# Recognition of FliW by a nanobody

The target is the flagellar assembly factor FliW from Pseudomonadota. Its site is a set of strands bearing mostly nonpolar side chains, bordered by loops.

Target sequence: MSDIMPRNSGAFYFPQGMIGFGGAHEFGLIYEGVGKIACLQSIDHPEAAFLLTPWDESRLGPQPELNREQIQCIDAEDAESVLWMLVLNPFADKQWVTANLKAPVAVNTEKRIGLQCIRSEPELDLRFHWMPQPA

Starting nanobody: QVQLVESGGGLVQAGGSLRLSCAASGSILRAARTGWYRQAPGKQRELVAAIYLGTIITYADSVKGRFTLSRDNAKNTVYLQMNSLKPEDTAVYYCNVFPLTRYWGQGTQVTVSS

Predicted complex (target, then binder):
């Protein structure tokens, strides 16, 4: 696997940005498989940086489905090209790295377009205990 | 643009230890991922260890328990402590700081003799 480098190296485009960073549209995405941690960082807005982990169906059940508007937004006619990921927060809890189940990220890996998708289900956990904080 | 200089490599007998350093010319505090990679002759470059947002550390399975990644933010330096070295750890080792660097440096050679 190779790093996805910013500028001139095939950035991922987020038409709506990320929550809190709606004006940040170009991101570098690194996912190397080791430890199942991905990193997404804006090219022009360095404070917009996020840790991601792939959706884990054994823990969470089936991955979300894109609705029609979302399919069009990331050009996702072929569902096999879509990778669902959770945003991790290592800062909100002393004992746990938490995952936001309410607003996962869908990425079209072939077209390099991503979207943070706010789910409609009630009472989804914004701070699901994902893994222990590292020692 | 932040410049990185790898150092600390050398020749060591199997079972020995080395500590690699990656000195940055500027702040690495904004780095989303800081990592060490290695490339042996004829092989692809592979991730050895990474720290994400200064918090989560991951290691390749082949080095877990033997290698320890650490970071000194005041010195803008990342370290890789390598213990219990094996001949298969022989490679050129590189550091990279996403997204602050776009290029691989010259790396530092580690050679582990049997």
């Amino acid at each position: 696997m190779s790093d996805i480098m910013p500028r001139n190296s095939g950035a991922f485009y987020f038409p709506q940005g990320m929550i809190g960073f709606g004006g940040a549209h170009e991101f570098g995405l690194i996912y190397e498989g080791v430890g199942k941690i991905a990193c997404l960082q804006s090219i022009d807005h360095p404070e917009a940086a996020f840790l991601l982990t792939p959706w884990d169906e054994s823990r969470l059940g089936p991955q979300p489905e894109l609705n029609r508007e979302q399919i069009q937004c990331i050009d996702a006619e072929d569902a096999e090209s879509v990778l669902w990921m959770l945003v991790l927060n290592p800062f909100a809890d002393k004992q746990w790295v938490t995952a936001n189940l309410k607003a996962p990220v869908a990425v079209n890996t072939e077209k390099r377009i991503g979207l943070q998708c706010i789910r409609s289900e009630p009472e989804l956990d914004l701070r699901f205990h994902w893994m222990p904080q590292p020692a | 643009q932040v410049q990185l200089v790898e150092s600390g490599g050398g020749l060591v007998q199997a079972g020995g230890s080395l500590r690699l350093s990656c000195a940055a010319s500027g702040s690495i505090l904004r780095a989303a991922r800081t990592g060490w990679y290695r490339q042996a002759p004829g092989k692809q470059r592979e991730l050895v260890a990474a720290i994400y947002l200064g918090t989560i550390i991951t290691y390749a399975d082949s080095v877990k328990g033997r290698f320890t990644l650490s970071r000194d933010n005041a010195k803008n330096t990342v370290y890789l402590q390598m213990n219990s070295l094996k001949p298969e750890d022989t490679a050129v080792y590189y550091c990279n700081v996403f997204p602050l660097t776009r290029y691989w440096g010259q790396g530092t050679q580690v050679t582990v003799s049997s």

All structures and outcomes here are computed: a prediction, not an assay, decides each verdict. Numbering runs sequentially along each chain, without an antibody scheme.

At the start, the binder's CDR2 covers target Ile37, Cys39 and Leu51, while Phe98 of CDR3 rests against target Gly28, Ile30 and Cys39. Arg33 of CDR1 and framework Tyr37 both engage target Glu32. Each mutant is compared with the working design, the best sequence up to that point.

## CDR2 and CDR3 over the strands

With L53Y and F98T, the binder is predicted to hold the target far less firmly. Leu53 of CDR2 originally touches target Leu51, and Phe98 covers the patch around target Ile30. The mutant has no reliable pose, so its contacts are unknown. Small, polar threonine plausibly covers that patch poorly, though the bulkier tyrosine may share the blame.

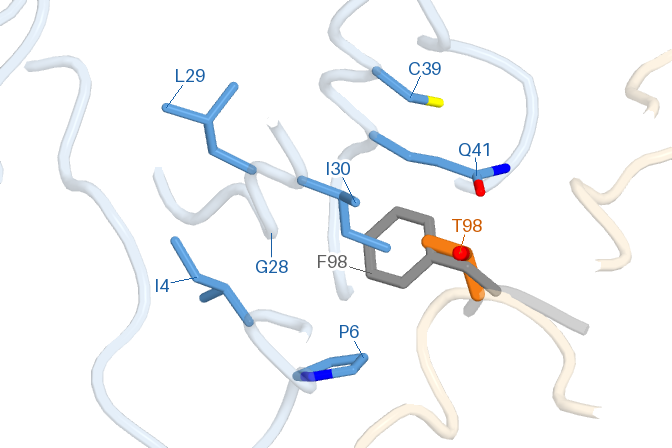
F98T laid onto the earlier pose near target Gly28, Ile30 and Cys39, with the old side chain gray, the new one orange and target residues blue. Here and below, any dashes link polar atoms that lie close in one sampled model; the text goes by what most predictions agree on, which may be fewer bonds.

A31F and I56L are evaluated together, and the computed call is strongly favorable. In CDR2, Ile56 meets target Leu51 and Val97; Leu56 keeps Leu51 and trades Val97 for Ile37, Met131 and Pro134. Leucine branches farther from the backbone, which may suit this nonpolar cluster. Phe31 in CDR1 only grazes target Gln41, where alanine makes no lasting contact, so position 56 is the likelier contributor, although neither mutation is tested alone. Binder Leu53 also gains target Ala49, while binder Ala32 and Pro99 lose some packing. Both mutations enter the working design.

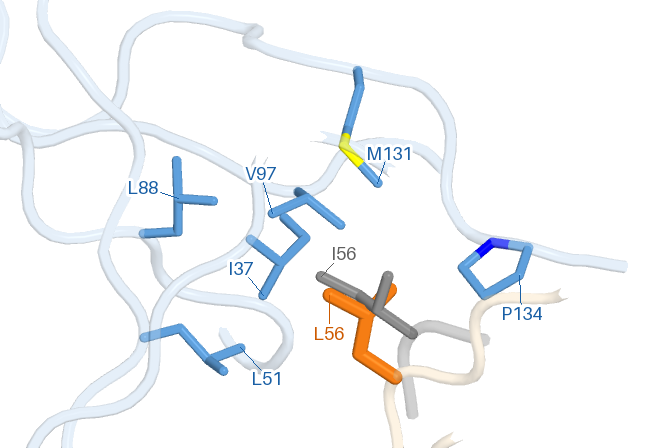
I56L among target Ile37, Leu51, Val97, Met131 and Pro134.

After F98L and T101R, both in CDR3, modelled binding moves sharply downward. In the working design, Phe98 spans target Gly28, Leu29, Ile30, Cys39 and Gln41, and Thr101 hydrogen-bonds to target Asn8. Leucine offers less surface, and a long, charged arginine may not preserve that bond. The mutant cannot be placed with confidence, and the two effects remain entangled.

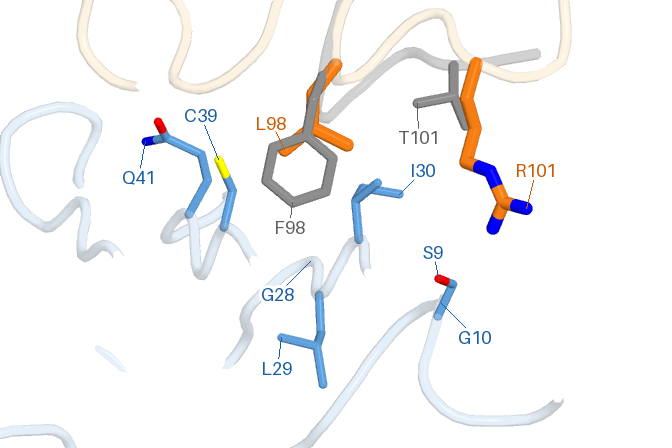
F98L and T101R near target Ser9, Gly10, Ile30, Cys39 and Gln41.

With L53K and L100G, the expected hold on FliW is much weaker, and no dependable pose emerges. Binder Leu53 lies against target Ala49, Leu51 and Phe91, whereas Leu100 of CDR3 has no regular partner. The cost of burying lysine's charge among nonpolar groups is a reasonable explanation, though glycine could also loosen CDR3.

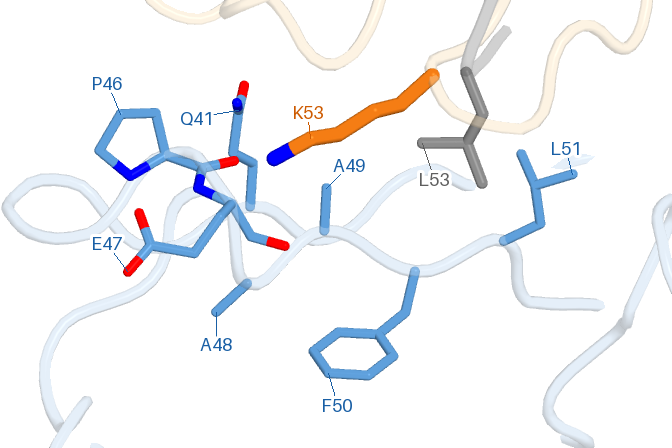
L53K laid onto the earlier pose beside target Ala49, Phe50 and Leu51.

For Y52I with F98T, the predicted effect on binding is strongly unfavorable. Tyr52 of CDR2 covers target Ile37, Cys39 and Leu51, adjoining the patch under binder Phe98. Replacing both rings with short, branched side chains probably strips much of the cover from the strands, but the mutant's placement is too uncertain to show this.

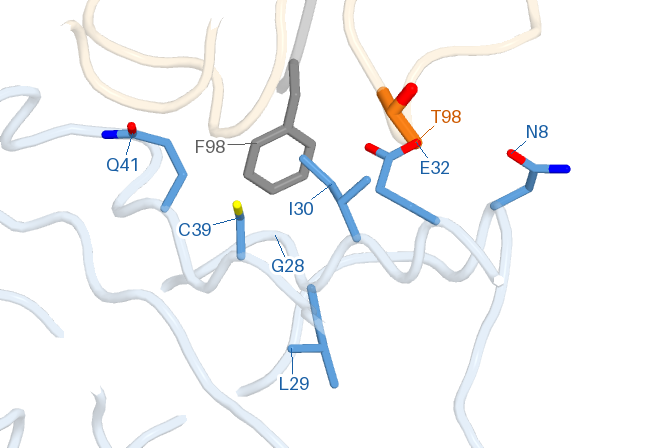
F98T beside target Gly28, Leu29, Ile30, Cys39 and Gln41.

## CDR1 and the bordering loops

Computed binding falls steeply after R33K, L53V and I57V, leaving no trustworthy pose. In the working design, Arg33 forms a salt bridge with target Glu32, Leu53 sits on its nonpolar patch, and Ile57 of CDR2 brushes target Pro134. Each mutation looks conservative. Yet lysine lacks arginine's flat, forked hydrogen-bonding group and valine has less reach, so geometry may matter as much as chemical class.

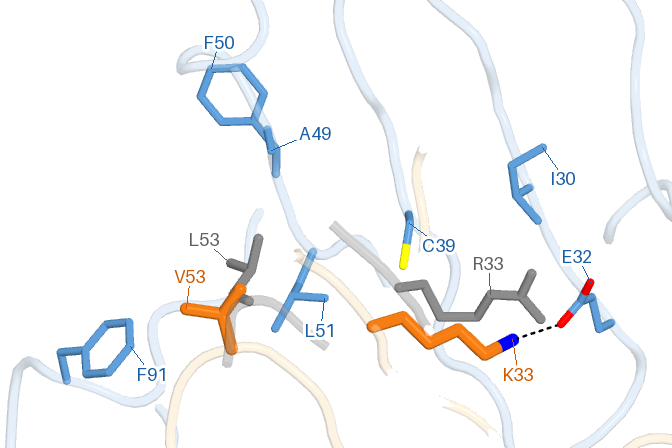
L53V and R33K with target Glu32, Ala49, Leu51 and Phe91.

With T55W and F98E, the binder is predicted to grip far less firmly. Thr55 of CDR2 rests on target Pro90 and Phe91, where tryptophan may be too large. Glutamate at 98 would bring a charge to the largely nonpolar surface around target Ile30 and Cys39. Both readings are inferences, since the new contacts cannot be assigned.

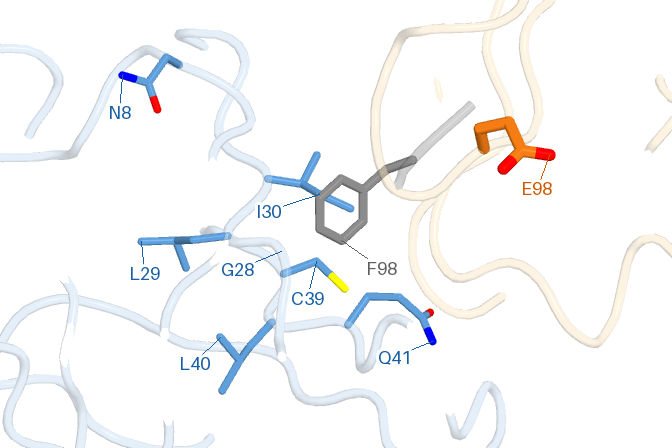
F98E near target Gly28, Ile30, Cys39 and Gln41.

R30I, F31Y and L56M are assessed together, and the modelled call is unfavorable. In CDR1, the backbone hydrogen bond between Arg30 and target Gln41 disappears, and isoleucine finds no steady partner. Binder Tyr31 only skims target Gln41 and Pro46. Met56 keeps target Leu51 and Met131 and regains Val97, but gives up Ile37 and Pro134. Either the lost bond or the altered packing could account for the decline.

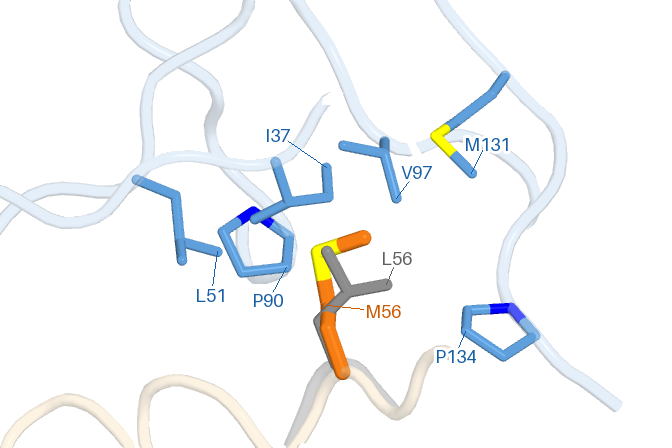
L56M among target Ile37, Leu51, Val97, Met131 and Pro134.

After R33K, P99S and T101I, predicted binding drops far below that of the working design. The original side chains supply the salt bridge to target Glu32, a light touch on Gln41 and the hydrogen bond to Asn8, respectively. Lysine may weaken the bridge, serine frees a backbone that proline restrains, and isoleucine has no hydroxyl to offer. Without a credible pose, these possibilities stay open.

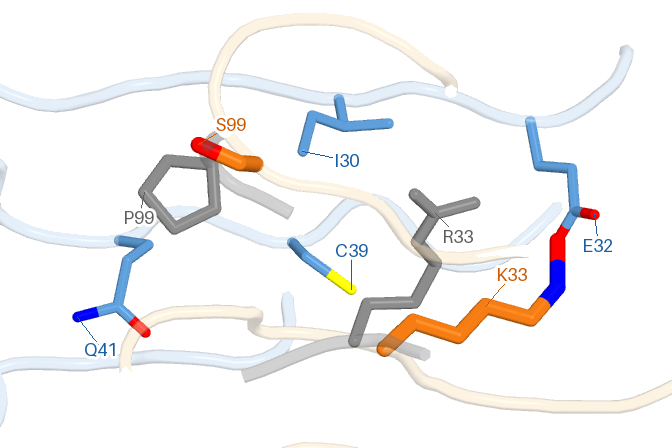
R33K and P99S with target Ile30, Glu32, Cys39 and Gln41.

## Around target Leu51, Ile37 and Cys39

With A32L, T58E and L100G, the binder is expected to hold the target more firmly. In CDR1, Ala32 packs against target Gln41 and shares a backbone hydrogen bond with it; Leu32 instead reaches the nonpolar Ala49, Phe50 and Leu51. In CDR2, Thr58 scarcely meets target Val34 and Ile37, whereas Glu58 lies along Gly35 and Ile37 and hydrogen-bonds to the backbone of Lys36. Both longer side chains plausibly help. Position 100 has no steady contact before or after.

The pose also shifts. Binder Leu53 leaves target Ala49 for Leu88, Asn89 and Pro90, binder Arg30 loses its bond to target Gln41, and binder Tyr52 leaves target Cys39. All three mutations are carried forward. Since glycine is tolerated here, lysine becomes the stronger suspect in the earlier L53K and L100G mutant.

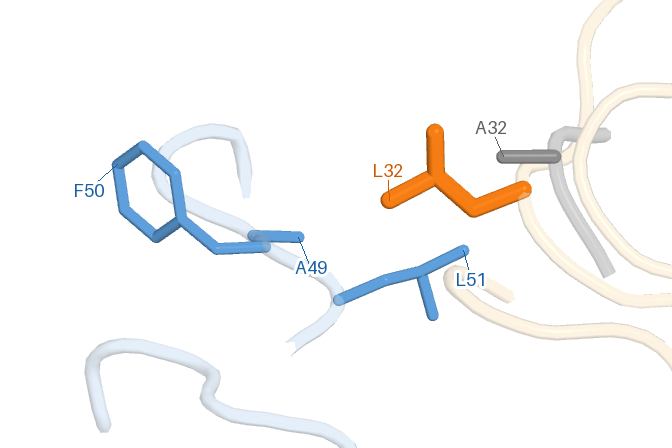
A32L beside target Ala49, Phe50 and Leu51, with the old binder laid onto the new pose.

For T55V, F98L and P99M, the computed verdict on binding is favorable. Thr55, by now against target Gln95, gives way to a valine that meets Pro90 and Pro134, nonpolar rings suited to a methyl in place of a hydroxyl. Phe98, by now on target Cys39, Gln41, Ala49 and Leu51, becomes a leucine on Ile30 and Cys39. Pro99 packs against target Ala49, while Met99 merely brushes Gln41.

The pose moves again: binder Leu32 and Tyr52 both gain target Cys39, Leu32 leaves Phe50, and Leu53 exchanges target Leu88 and Asn89 for Phe91. These mutations join the working design. F98L fares badly alongside T101R but is accepted here, so its partners or the changed background appear to matter.

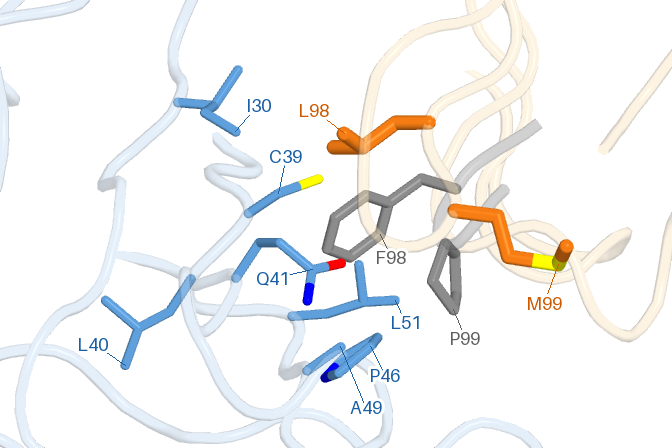
F98L and P99M near target Ile30, Cys39, Gln41, Ala49 and Leu51.

## The nonpolar center and its rim

Modelled binding moves sharply downward after Y52R, Y59H and R102W, and the mutant's position is unresolved. Binder Tyr52 covers target Ile37, Cys39 and Leu51, probably a poor setting for a charge. Arg102 of CDR3 forms a salt bridge with target Glu32 that tryptophan cannot make. Tyr59 of CDR2 only grazes target Val34, so its replacement seems the least likely cause.

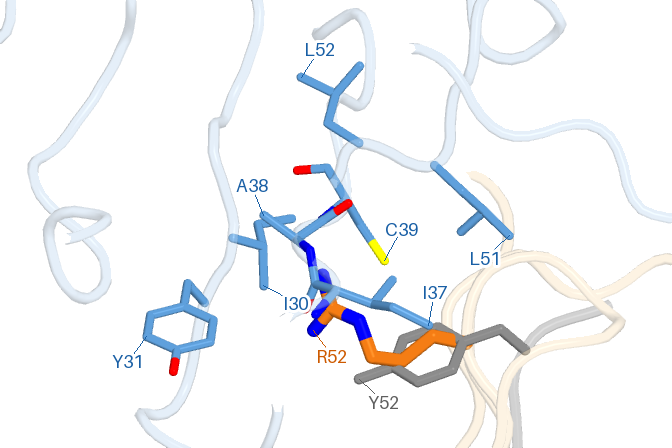
Y52R laid onto the earlier pose near target Ile37, Cys39 and Leu51.

With V55N and L98P, the predicted hold is far weaker. Val55 sits against target Pro90 and Pro134, but polar Asn55 keeps only a faint touch on Pro134. Likewise, the packing of Leu98 against target Ile30 and Cys39 dwindles to a glancing contact between proline and Ile30. Binder Leu53 loses target Leu51 and Pro90, and Leu56 exchanges target Met131 for Pro134, suggesting that the loosening spreads beyond the mutated positions.

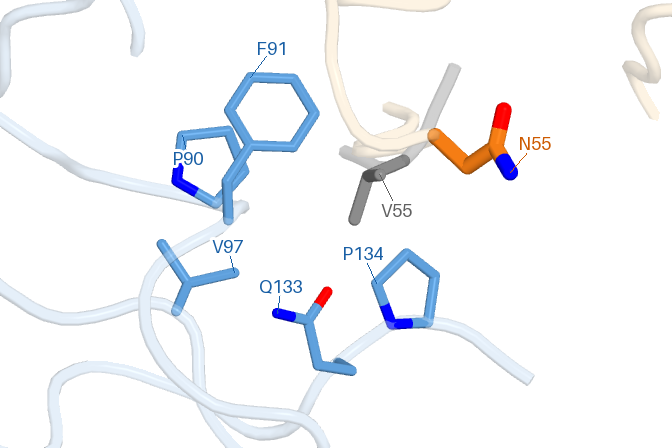
V55N beside target Pro90, Phe91 and Pro134.

L98F and G100H are evaluated together, and the predicted call is strongly unfavorable. Phe98 adds target Gly28 and Gln41 to leucine's contacts. His100 retains the backbone hydrogen bond that Gly100 now makes with target Gln41, and adds Pro46. These local gains do not explain the result. Losses elsewhere may contribute: binder Glu58 loses its bond to the backbone of target Ile37, framework Leu47 leaves target Glu32, and Val55 slips from target Pro134 to Phe91.

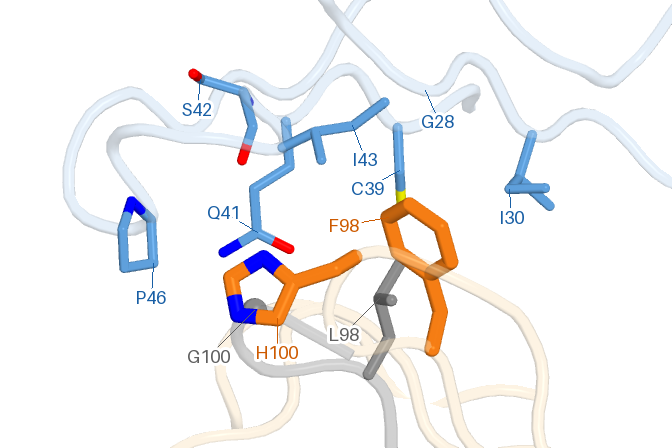
L98F and G100H with target Gly28, Ile30, Cys39, Gln41 and Pro46.

## CDR1 and target Glu32

After L29D, R33S and Y52R, computed binding falls steeply, with no convincing pose. Leu29 of CDR1 has only marginal contact with target Phe91, so the other mutations seem the likelier causes. Serine cannot replace the salt bridge from Arg33 to target Glu32, and arginine again puts a charge where Tyr52 covers nonpolar residues.

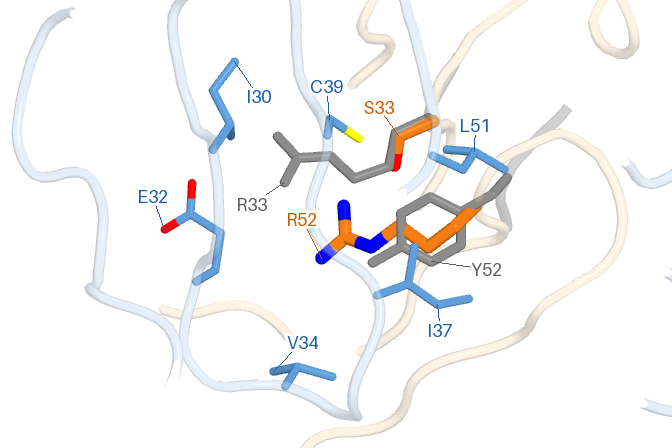
Y52R and R33S laid onto the earlier pose near target Glu32, Ile37, Cys39 and Leu51.

With L32F, R33L and E58L, the binder is modelled as holding FliW far less firmly. Phe32 keeps leucine's contacts with target Cys39, Ala49 and Leu51 and adds Gln41 and Phe50. Leu33 still touches target Glu32 but cannot pair with its charge. Leu58 meets target Val34 and Ile37 without glutamate's bonds to the backbone of Lys36 and Ile37. Packing also shifts at binder Tyr37, Val55 and Leu56. The added nonpolar surface apparently fails to repay the lost polar bonds.

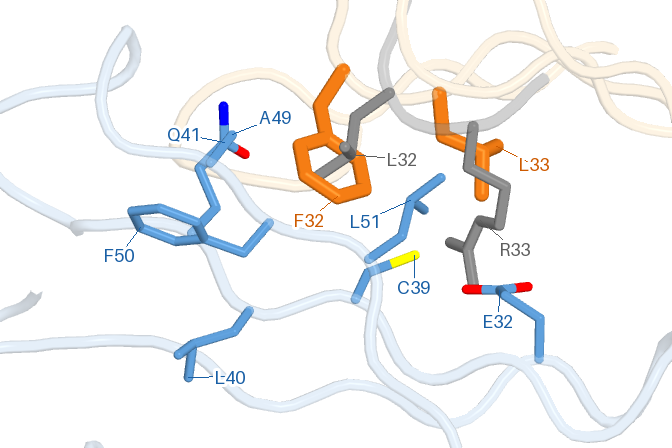
L32F and R33L with target Glu32, Cys39, Ala49, Phe50 and Leu51.

## The interface as a whole

The best design carries A31F, A32L, T55V, I56L, T58E, F98L, P99M and L100G. It is predicted to bind far better than the starting nanobody, and its interface is modelled with confidence.

Final sequence: QVQLVESGGGLVQAGGSLRLSCAASGSILRFLRTGWYRQAPGKQRELVAAIYLGVLIEYADSVKGRFTLSRDNAKNTVYLQMNSLKPEDTAVYYCNVLMGTRYWGQGTQVTVSS

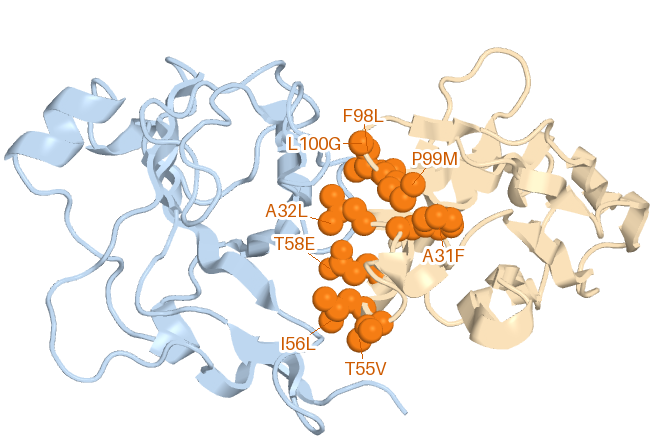
The final complex, with FliW pale blue, the binder pale orange and side chains that differ from the start as orange spheres.

Because every mutant combines mutations, the preferences at single positions are inferred. The predictions favor close nonpolar coverage of target Ile30, Ile37, Cys39, Ala49 and Leu51, supplied by the binder's Tyr52 ring and leucines at 32, 53, 56 and 98. Phenylalanine also serves at 98 in earlier designs. Binder Leu53, Val55 and Leu56 extend this cover toward target Pro90, Phe91, Met131 and Pro134.

At the rim, the predictions favor specific polar partners: binder Arg33, Arg102 and Tyr37 around target Glu32, Glu58 against the backbone of target Lys36 and Ile37, and a small Gly100 beside target Gln41. They disfavor mutants that put charge at binder 52, 53 or 98, threonine or proline at 98, or tryptophan or asparagine at 55, and those that replace Arg33, even with lysine. Extra contact from larger rings brings no predicted gain in the mutants that also lose polar bonds at the rim.